The target is a LUD domain-containing protein from Myxococcia, and the binder is a nanobody. The site combines a hydrophobic patch of strands and helices with neighbouring loops that carry several charged residues.

Target sequence, possibly one domain of the full protein: MNRARDDILARLDAARTPRVEPPRPPTAPPGMDDPPAFLRARLEEAGGRLQMAAARNWPDEIEWPLDRTAVRHLHSALPIVPSRGLGLDATTDRELDGLEICILRAEFAVAESGAVWQVPSSPRERVAALLAEHLIVVVDATEIVATLHHAYQRIDPARSAFGWFLCGPSKTADIEQSLVLGAHGPRTLDLIVTNA

Starting nanobody: DVQLVESGGGLVQPGGSLRLSCAASGRTSSIALMGWFRQAPGKEREFIGAISVRGGYLYYALSEYGRFTISRDNSKNTLYLQMNSLRPEDTAVYYCAASGSIDSLSARGFAYWGQGTLVTVSS

Predicted complex (target, then binder):
Amino acid sequence: MNRARDDILARLDAARTPRVEPPRPPTAPPGMDDPPAFLRARLEEAGGRLQMAAARNWPDEIEWPLDRTAVRHLHSALPIVPSRGLGLDATTDRELDGLEICILRAEFAVAESGAVWQVPSSPRERVAALLAEHLIVVVDATEIVATLHHAYQRIDPARSAFGWFLCGPSKTADIEQSLVLGAHGPRTLDLIVTNA
Amino acid sequence: DVQLVESGGGLVQPGGSLRLSCAASGRTSSIALMGWFRQAPGKEREFIGAISVRGGYLYYALSEYGRFTISRDNSKNTLYLQMNSLRPEDTAVYYCAASGSIDSLSARGFAYWGQGTLVTVSS
């Protein structure tokens, strides 16, 4: 009599993560012998910008989307760039709407698709990433993987509920050409790829 | 205000594909973010992914990335969800959602909702 219940529970368990693609071998696109260059092509076609810099000095090596000295409200998840202005924990969501720059770490990037995997540290940091006028994402060059298959092997399932894949603007510019934008979503995206 | 109408749900076999549509009407110029959620029987509503109107930035939950693709036709104010390699565990009511003010990518952060469309994946 309990077989139907056990069958239901087994199907629910089988429906859980991970939902990795099946054992199809990874097929890298042509030109994937240099994943950072491939990633740059994907990102820049959509209107984002990829910049290479040394990990210990990247804030001084990159071109900033604003005059860095004039920025009044900046949230940084990375200690190398101190946050400025209002603190996330003490502010209302309305005050986050004035955020000029949000700097986040990506745990890895997928060259094939141009996506970055991020796990914001708090709900407020998620809001900051959505509302910032300019988004800067920092990823270690050794954390660029070629395909989604490789990406899934790196994800800690215990943290996956708080993370997201962020893809820049459309893979083809003609899909996005005529957008008239509201107040949400960054005006610019910079992906900073750091070397040791 | 904003009205969202989903279509394209139905019965499909495992391994099949289905494309859902969500037509937005009303004060659509106030929409900043559109997204897809689903709710299986007895489960909480689950985020699938979203697209920002400015810049077309795509945000995907882990479990659906690679199989599901979100796109938007700006000229028709229509959001799409392309679902491939469907499995029985994808059986759920699928909801289109929109927001003009964003607090998070959780259901709480979306102000407008469609009535949902049922997708059944069954052999």
């Amino acid at each position: 009599m309990n077989r139907a219940r056990d069958d239901i529970l087994a199907r629910l368990d089988a429906a859980r993560t991970p939902r990795v693609e099946p054992p199809r071998p990874p097929t890298a696109p042509p030109g994937m012998d240099d994943p950072p260059a491939f990633l740059r092509a994907r990102l820049e076609e959509a209107g984002g910008r990829l910049q290479m810099a040394a990990a210990r000095n990247w804030p001084d090596e990159i071109e900033w989307p604003l005059d860095r000295t004039a920025v009044r409200h900046l949230h940084s998840a990375l200690p190398i760039v101190p946050s400025r202005g209002l603190g996330l924990d003490a502010t209302t969501d309305r005050e986050l709407d004035g955020l000029e720059i949000c700097i986040l770490r990506a745990e890895f990037a997928v060259a094939e698709s141009g996506a970055v995997w991020q796990v914001p540290s708090s709900p407020r940091e998620r809001v900051a990433a959505l509302l910032a006028e300019h988004l800067i994402v920092v990823v270690d060059a050794t954390e660029i993987v070629a395909t989604l298959h490789h990406a899934y092997q790196r994800i800690d399932p215990a943290r996956s509920a708080f993370g997201w894949f962020l893809c820049g603007p459309s893979k083809t510019a003609d899909i996005e050409q005529s957008l008239v934008l509201g107040a949400h979503g960054p005006r610019t995206l910079d992906l900073i790829v750091t070397n040791a | 205000d904003v009205q969202l109408v989903e279509s394209g749900g139905g019965l499909v076999q495992p391994g099949g594909s289905l494309r859902l549509s969500c037509a937005a009407s009303g004060r659509t110029s106030s929409i900043a973010l559109m997204g897809w959620f689903r709710q299986a029987p007895g489960k909480e509503r689950e985020f699938i992914g979203a697209i920002s109107v400015r810049g077309g930035y795509l945000y995907y939950a882990l479990s659906e990335y690679g199989r599901f693709t979100i796109s938007r036709d700006n000229s028709k104010n229509t959001l799409y969800l392309q679902m491939n390699s469907l499995r029985p565990e994808d059986t759920a009511v699928y909801y289109c959602a929109a927001s003009g003010s964003i607090d998070s990518l959780s259901a709480r952060g979306f102000a407008y909702w469609g009535q949902g469309t049922l997708v059944t994946v069954s052999s």

Residues are numbered sequentially along each chain. At the start, the backbone of nanobody L58 and Y60 hydrogen bonds to that of target C167 and F165, while nanobody Y57, Y59, L62 and Y65 cover the surrounding surface. All structures here are computed, and every effect on binding is estimated from those models, not measured.

What happens with G55->L/S101->R, in CDR2 and CDR3?

Prediction: The pair is expected to be beneficial and becomes the current lead. Where glycine only grazed the target, L55 rests against target I175 and H184 and makes a backbone hydrogen bond to S170. R101 forms a salt bridge with target D97, where serine had no steady partner. The nanobody shifts, and its R54 loses a salt bridge to target E133, but the gains apparently outweigh this.

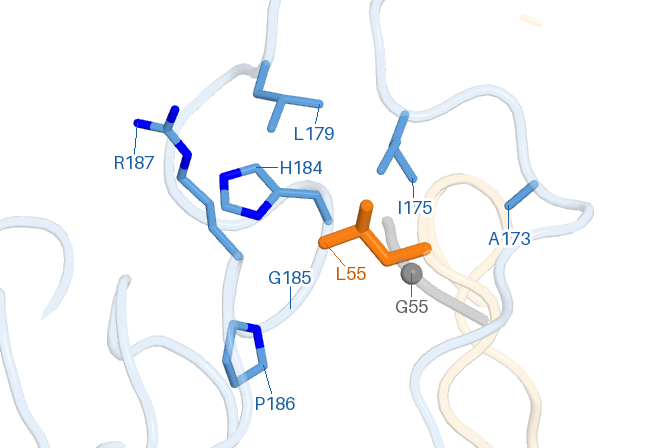
G55->L near target I175, H184 and R187, with the old side chain gray, the new one orange and target residues blue. The close-ups each come from a single predicted structure, whose polar contacts are dashed; only those that persist from model to model count as bonds in the text.

How does the nanobody fare with two glutamates, Y59->E/R101->E?

Prediction: This variant is predicted to be severely damaging, and no reliable binding pose emerges. Y59 had lain against target L130, W164 and L166, a greasy surface ill suited to a charge. E101 would put an acid beside target D97. Either change could be responsible.

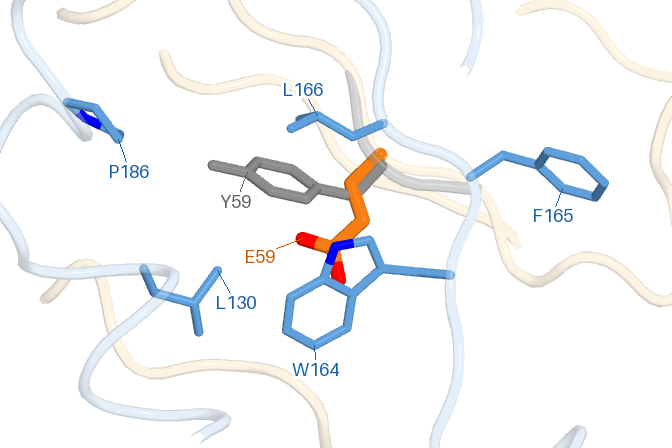
Y59->E laid onto the earlier pose, beside target L130, W164 and L166.

What about L55->M in CDR2?

Prediction: Methionine is modelled as advantageous and joins the current lead. It keeps leucine's contacts with target S170, I175 and H184 and also reaches P186 and R187. Its longer, unbranched chain probably follows this loop surface more easily.

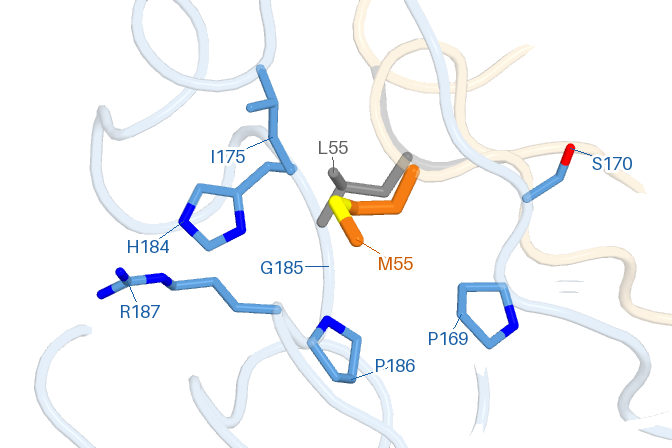
L55->M among target I175, H184, P186 and R187.

What does R101->S, a return to the starting residue, do?

Prediction: The reversal is predicted to be strongly deleterious. The salt bridge to target D97 disappears, serine merely brushes target G182, and the pose moves. Because this change comes alone, it shows that the arginine matters in its own right, probably through both reach and charge.

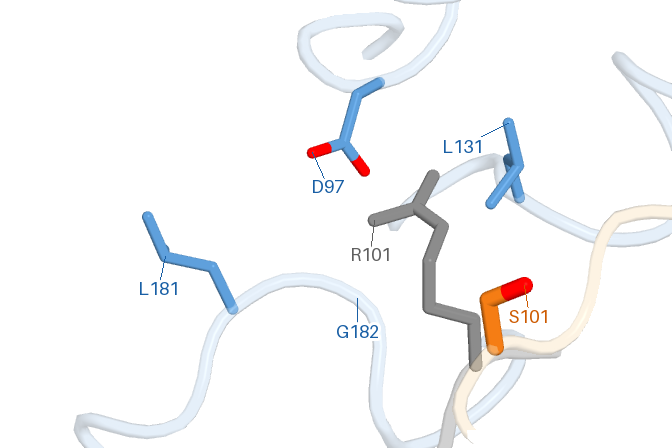
R101->S with target D97, L131 and G182.

How does I102->H play out, one step along CDR3?

Prediction: It is computed to be damaging. I102 sat against target A183 and H184 and made a backbone hydrogen bond to G182. Histidine only skims target R94, and in the shifted pose nanobody M55 loses target H184 and P186. A polar ring seems a poor substitute for a compact hydrocarbon here.

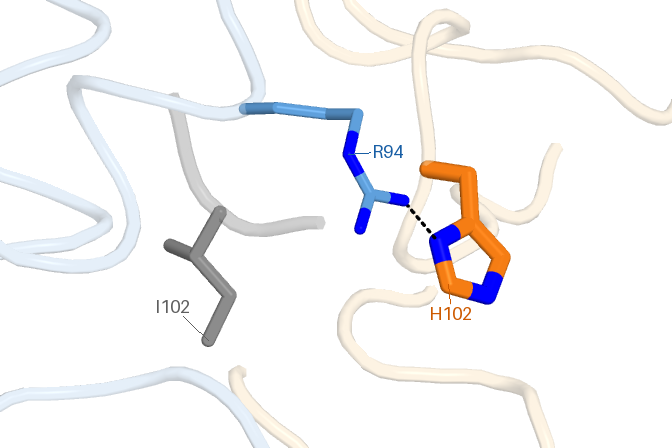
I102->H near target R94, with the old binder laid onto the new pose.

What follows from Y57->M/R108->E, in CDR2 and CDR3?

Prediction: A deleterious effect is expected. The Y57 ring spanned target L166, G168, P169, P186 and L189, whereas methionine holds only L166 and L189. Nanobody position 108 has no lasting target contact before or after, so the missing ring is the likelier cause, though the charge reversal may contribute.

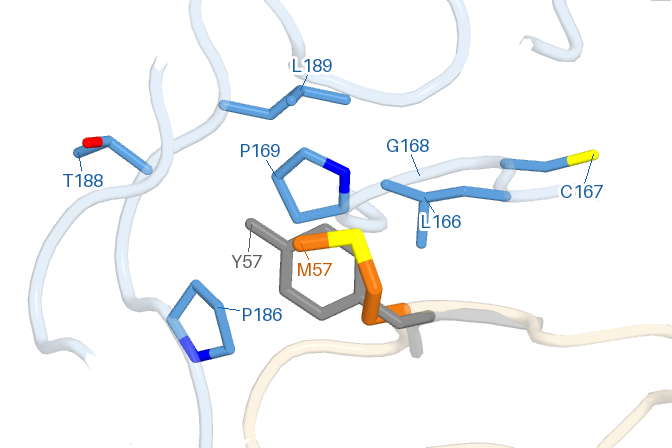
Y57->M with target L166, P169, P186 and L189.

And the neighbouring CDR2 changes G56->H/Y57->R?

Prediction: Together they are predicted to be highly damaging, leaving no dependable model of the complex. G56 lay close to target C167, P169 and S170, where histidine may not fit. Arginine would bring a charge into the largely nonpolar seat of Y57.

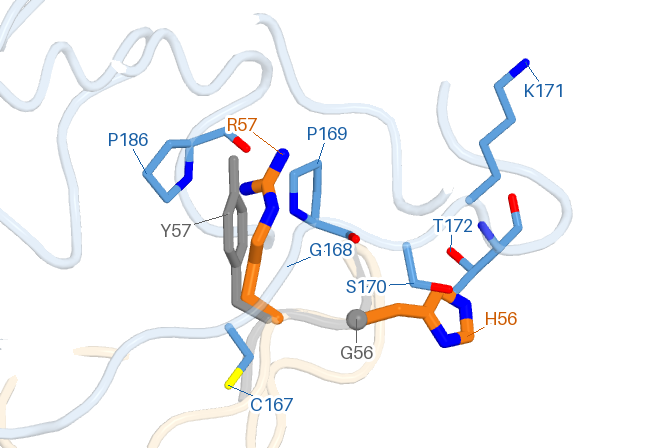
G56->H/Y57->R laid onto the earlier pose, near target C167, P169, S170 and P186.

What is the effect of R54->P/Y59->S, also in CDR2?

Prediction: The variant is modelled as strongly deleterious and cannot be placed on the target with confidence. R54 had touched target S178 and H184, and proline may distort its loop. Serine is probably too small and polar to replace Y59 against target L130, W164 and L166.

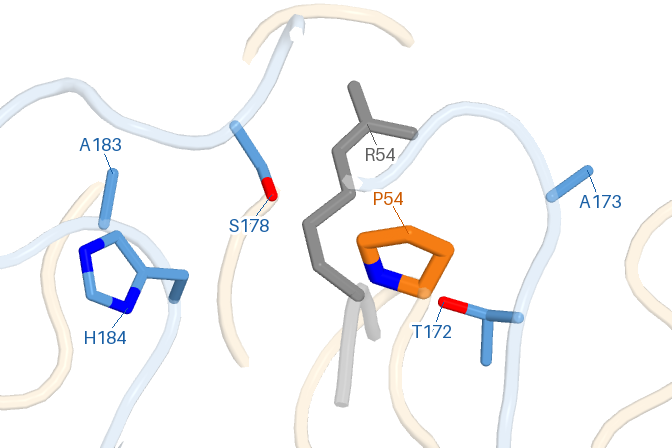
R54->P laid onto the earlier pose, near target S178, A183 and H184.

What if Y57->F removes just a hydroxyl?

Prediction: This is predicted to be beneficial, and F57 joins M55 and R101 in the current lead. The hydrogen bond to the backbone of target P186 goes, but the ring keeps all its packing partners. As the pose adjusts, nanobody R54 regains its salt bridge to target E133 and a hydrogen bond to G185, while nanobody M55 gives up some packing. The ring appears to be the useful part of the tyrosine.

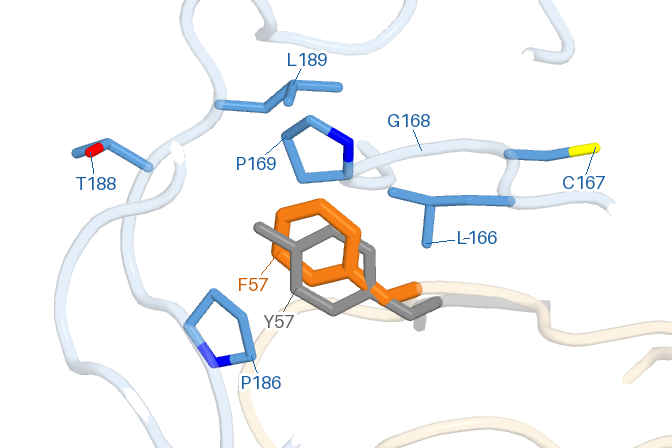
Y57->F among target L166, G168, P169, P186 and L189.

How does CDR2 respond to V53->K/Y59->V?

Prediction: The computed effect is severely damaging, with no trustworthy pose. V53 had only a glancing contact with target D174, so the contacts say little about lysine there. V59 remains hydrophobic but probably cannot cover target L130, W164 and L166 as the ring did.

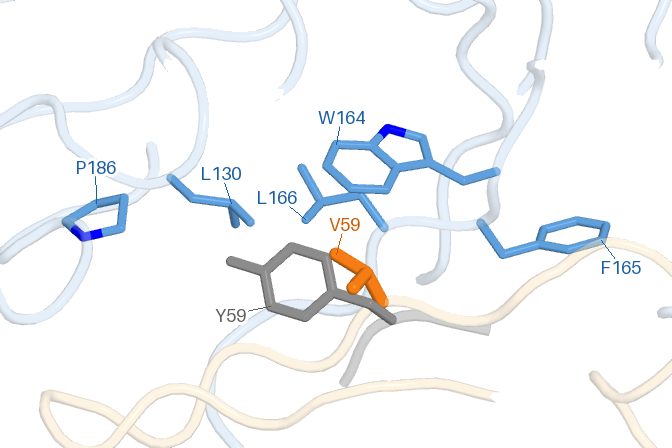
Y59->V with target L130, W164 and L166.

Where does I102->Y/D103->E take CDR3?

Prediction: The pair is expected to be highly deleterious. In the current lead, I102 contacts target L130, H184 and G185 and makes a backbone hydrogen bond to A183. Tyrosine instead lies against target D93, R94 and D97, hydrogen bonding to D97, while nanobody R101 loses its packing with R94 and A183. Position 103 stays peripheral. The new contacts seem to come at the expense of a better loop placement.

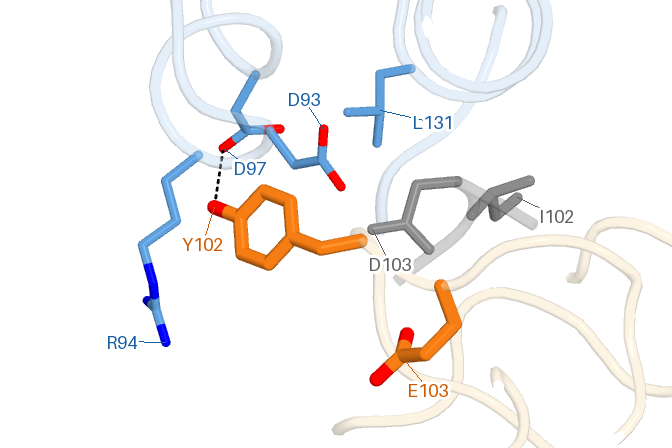
I102->Y/D103->E near target D93, R94, D97 and L131, with the old binder laid onto the new pose.

What comes of R54->S/G56->Q in CDR2?

Prediction: These changes are predicted to be strongly damaging, and no convincing complex forms. Serine cannot reproduce the R54 salt bridge to target E133, and glutamine may crowd target P169 and S170. Their separate effects are unknown.

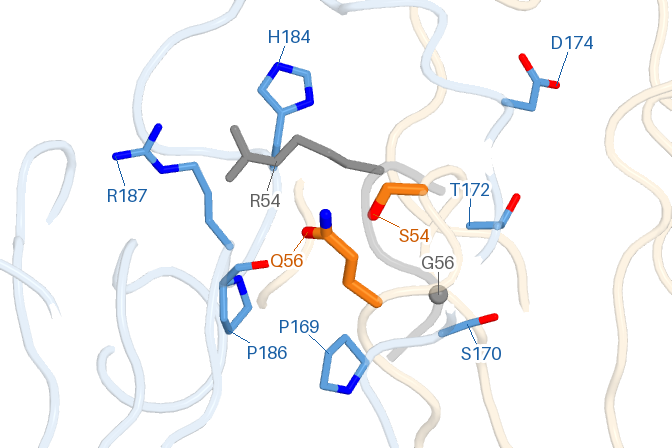
R54->S/G56->Q laid onto the earlier pose, near target P169, S170, H184 and R187.

How about R101->P in CDR3?

Prediction: Proline is modelled as severely deleterious. Arginine paired with target D97 and leaned on R94 and A183, whereas proline finds no stable partner. Nanobody I102 also loses its backbone bond to target A183. As with serine, losing the long, positive side chain is a plausible cause.

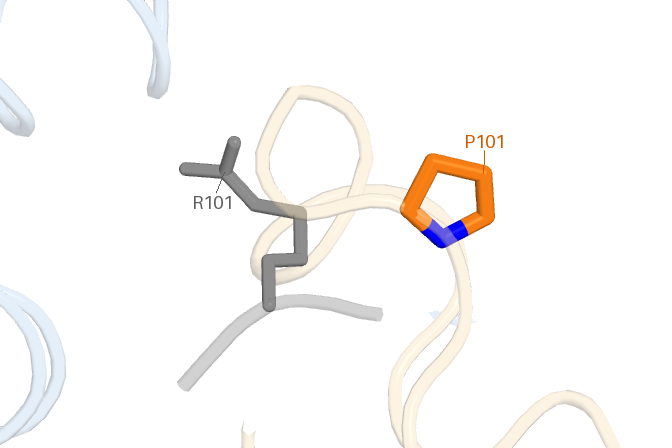
R101->P, with the old binder laid onto the new pose and no target residues drawn.

What does S104->T do, further along CDR3?

Prediction: It is predicted to be neutral, and the current lead keeps serine. Both residues make only faint contact with target L130, so the extra methyl group seems to have little to act on.

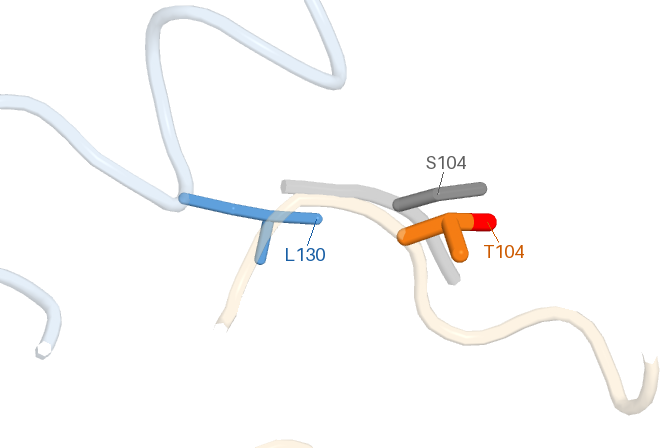
S104->T beside target L130.

What happens with R54->K/I102->L, in CDR2 and CDR3?

Prediction: The variant is expected to be damaging, although both changes are conservative. Lysine still touches target H184 but loses the E133 salt bridge, the G185 hydrogen bond and the packing against R187. Leucine keeps target L130 and G185 but loses H184 and the backbone bond to A183. Shape seems to matter beyond charge or hydrophobicity.

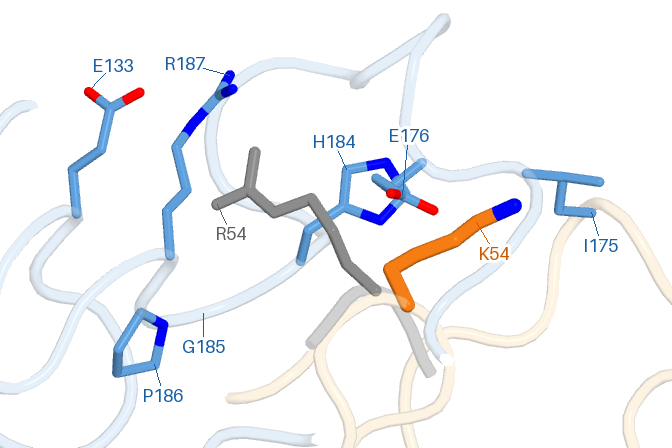
R54->K with target E133, H184, G185 and R187.

How does F57->M/L58->T fare in CDR2?

Prediction: It is computed to be strongly deleterious. Methionine keeps most of the ring's partners but misses target P186, as it did before. Threonine preserves the backbone bond to target C167 but loses leucine's packing there. The pose shifts, and nanobody R101 and I102 lose their hold on target A183, suggesting that a disturbance in CDR2 can carry over to CDR3.

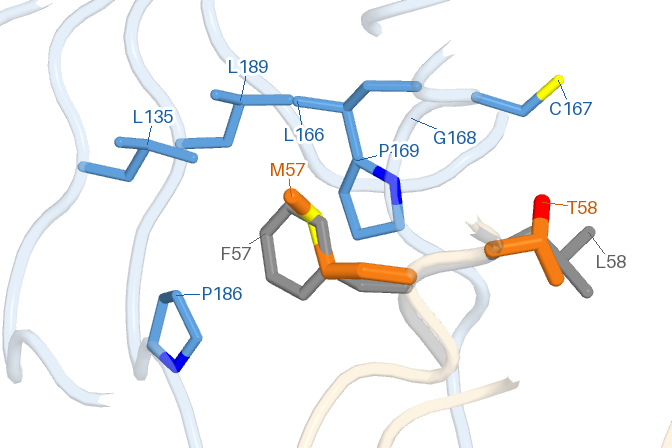
F57->M/L58->T with target L166, C167, P169 and P186.

The best design overall carries G55->M/Y57->F/S101->R. It is predicted to be a large improvement on the start, with a confidently modelled interface.

Final sequence: DVQLVESGGGLVQPGGSLRLSCAASGRTSSIALMGWFRQAPGKEREFIGAISVRMGFLYYALSEYGRFTISRDNSKNTLYLQMNSLRPEDTAVYYCAASGRIDSLSARGFAYWGQGTLVTVSS

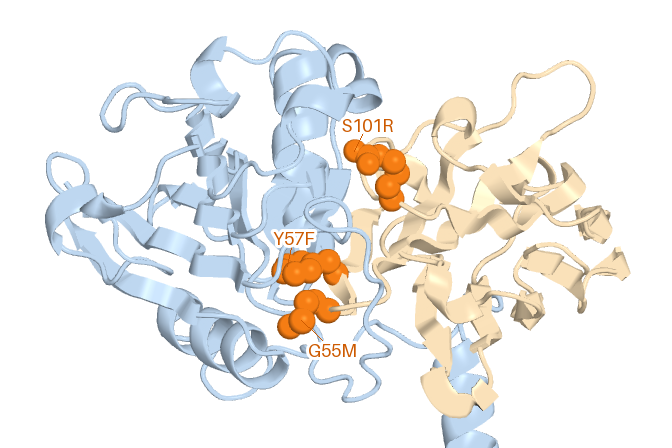
The whole final complex, with the target pale blue, the nanobody pale orange and the side chains of G55->M/Y57->F/S101->R as orange spheres.

For this target, the predictions favor a binder that pairs its backbone with the strand at target F165 and C167 and surrounds that pairing with hydrophobic side chains. Nanobody L58 and Y60 supply the backbone bonds, and framework L62 and Y65 add packing, though neither was varied. Position 57 does best with a phenylalanine ring reaching target P186, and position 55 with a flexible methionine. In CDR3, the models favor arginine at 101 for target D97 and isoleucine at 102 against the target loop from A183 to G185.

Nanobody R54, which pairs with target E133, also looks worth keeping, as do the small G56 and aromatic Y59, although each was changed only alongside another residue. The predictions argue against putting charges on the hydrophobic patch, giving up the rings at 57 and 59, shortening the side chain at 101, or placing a bulky ring at 102.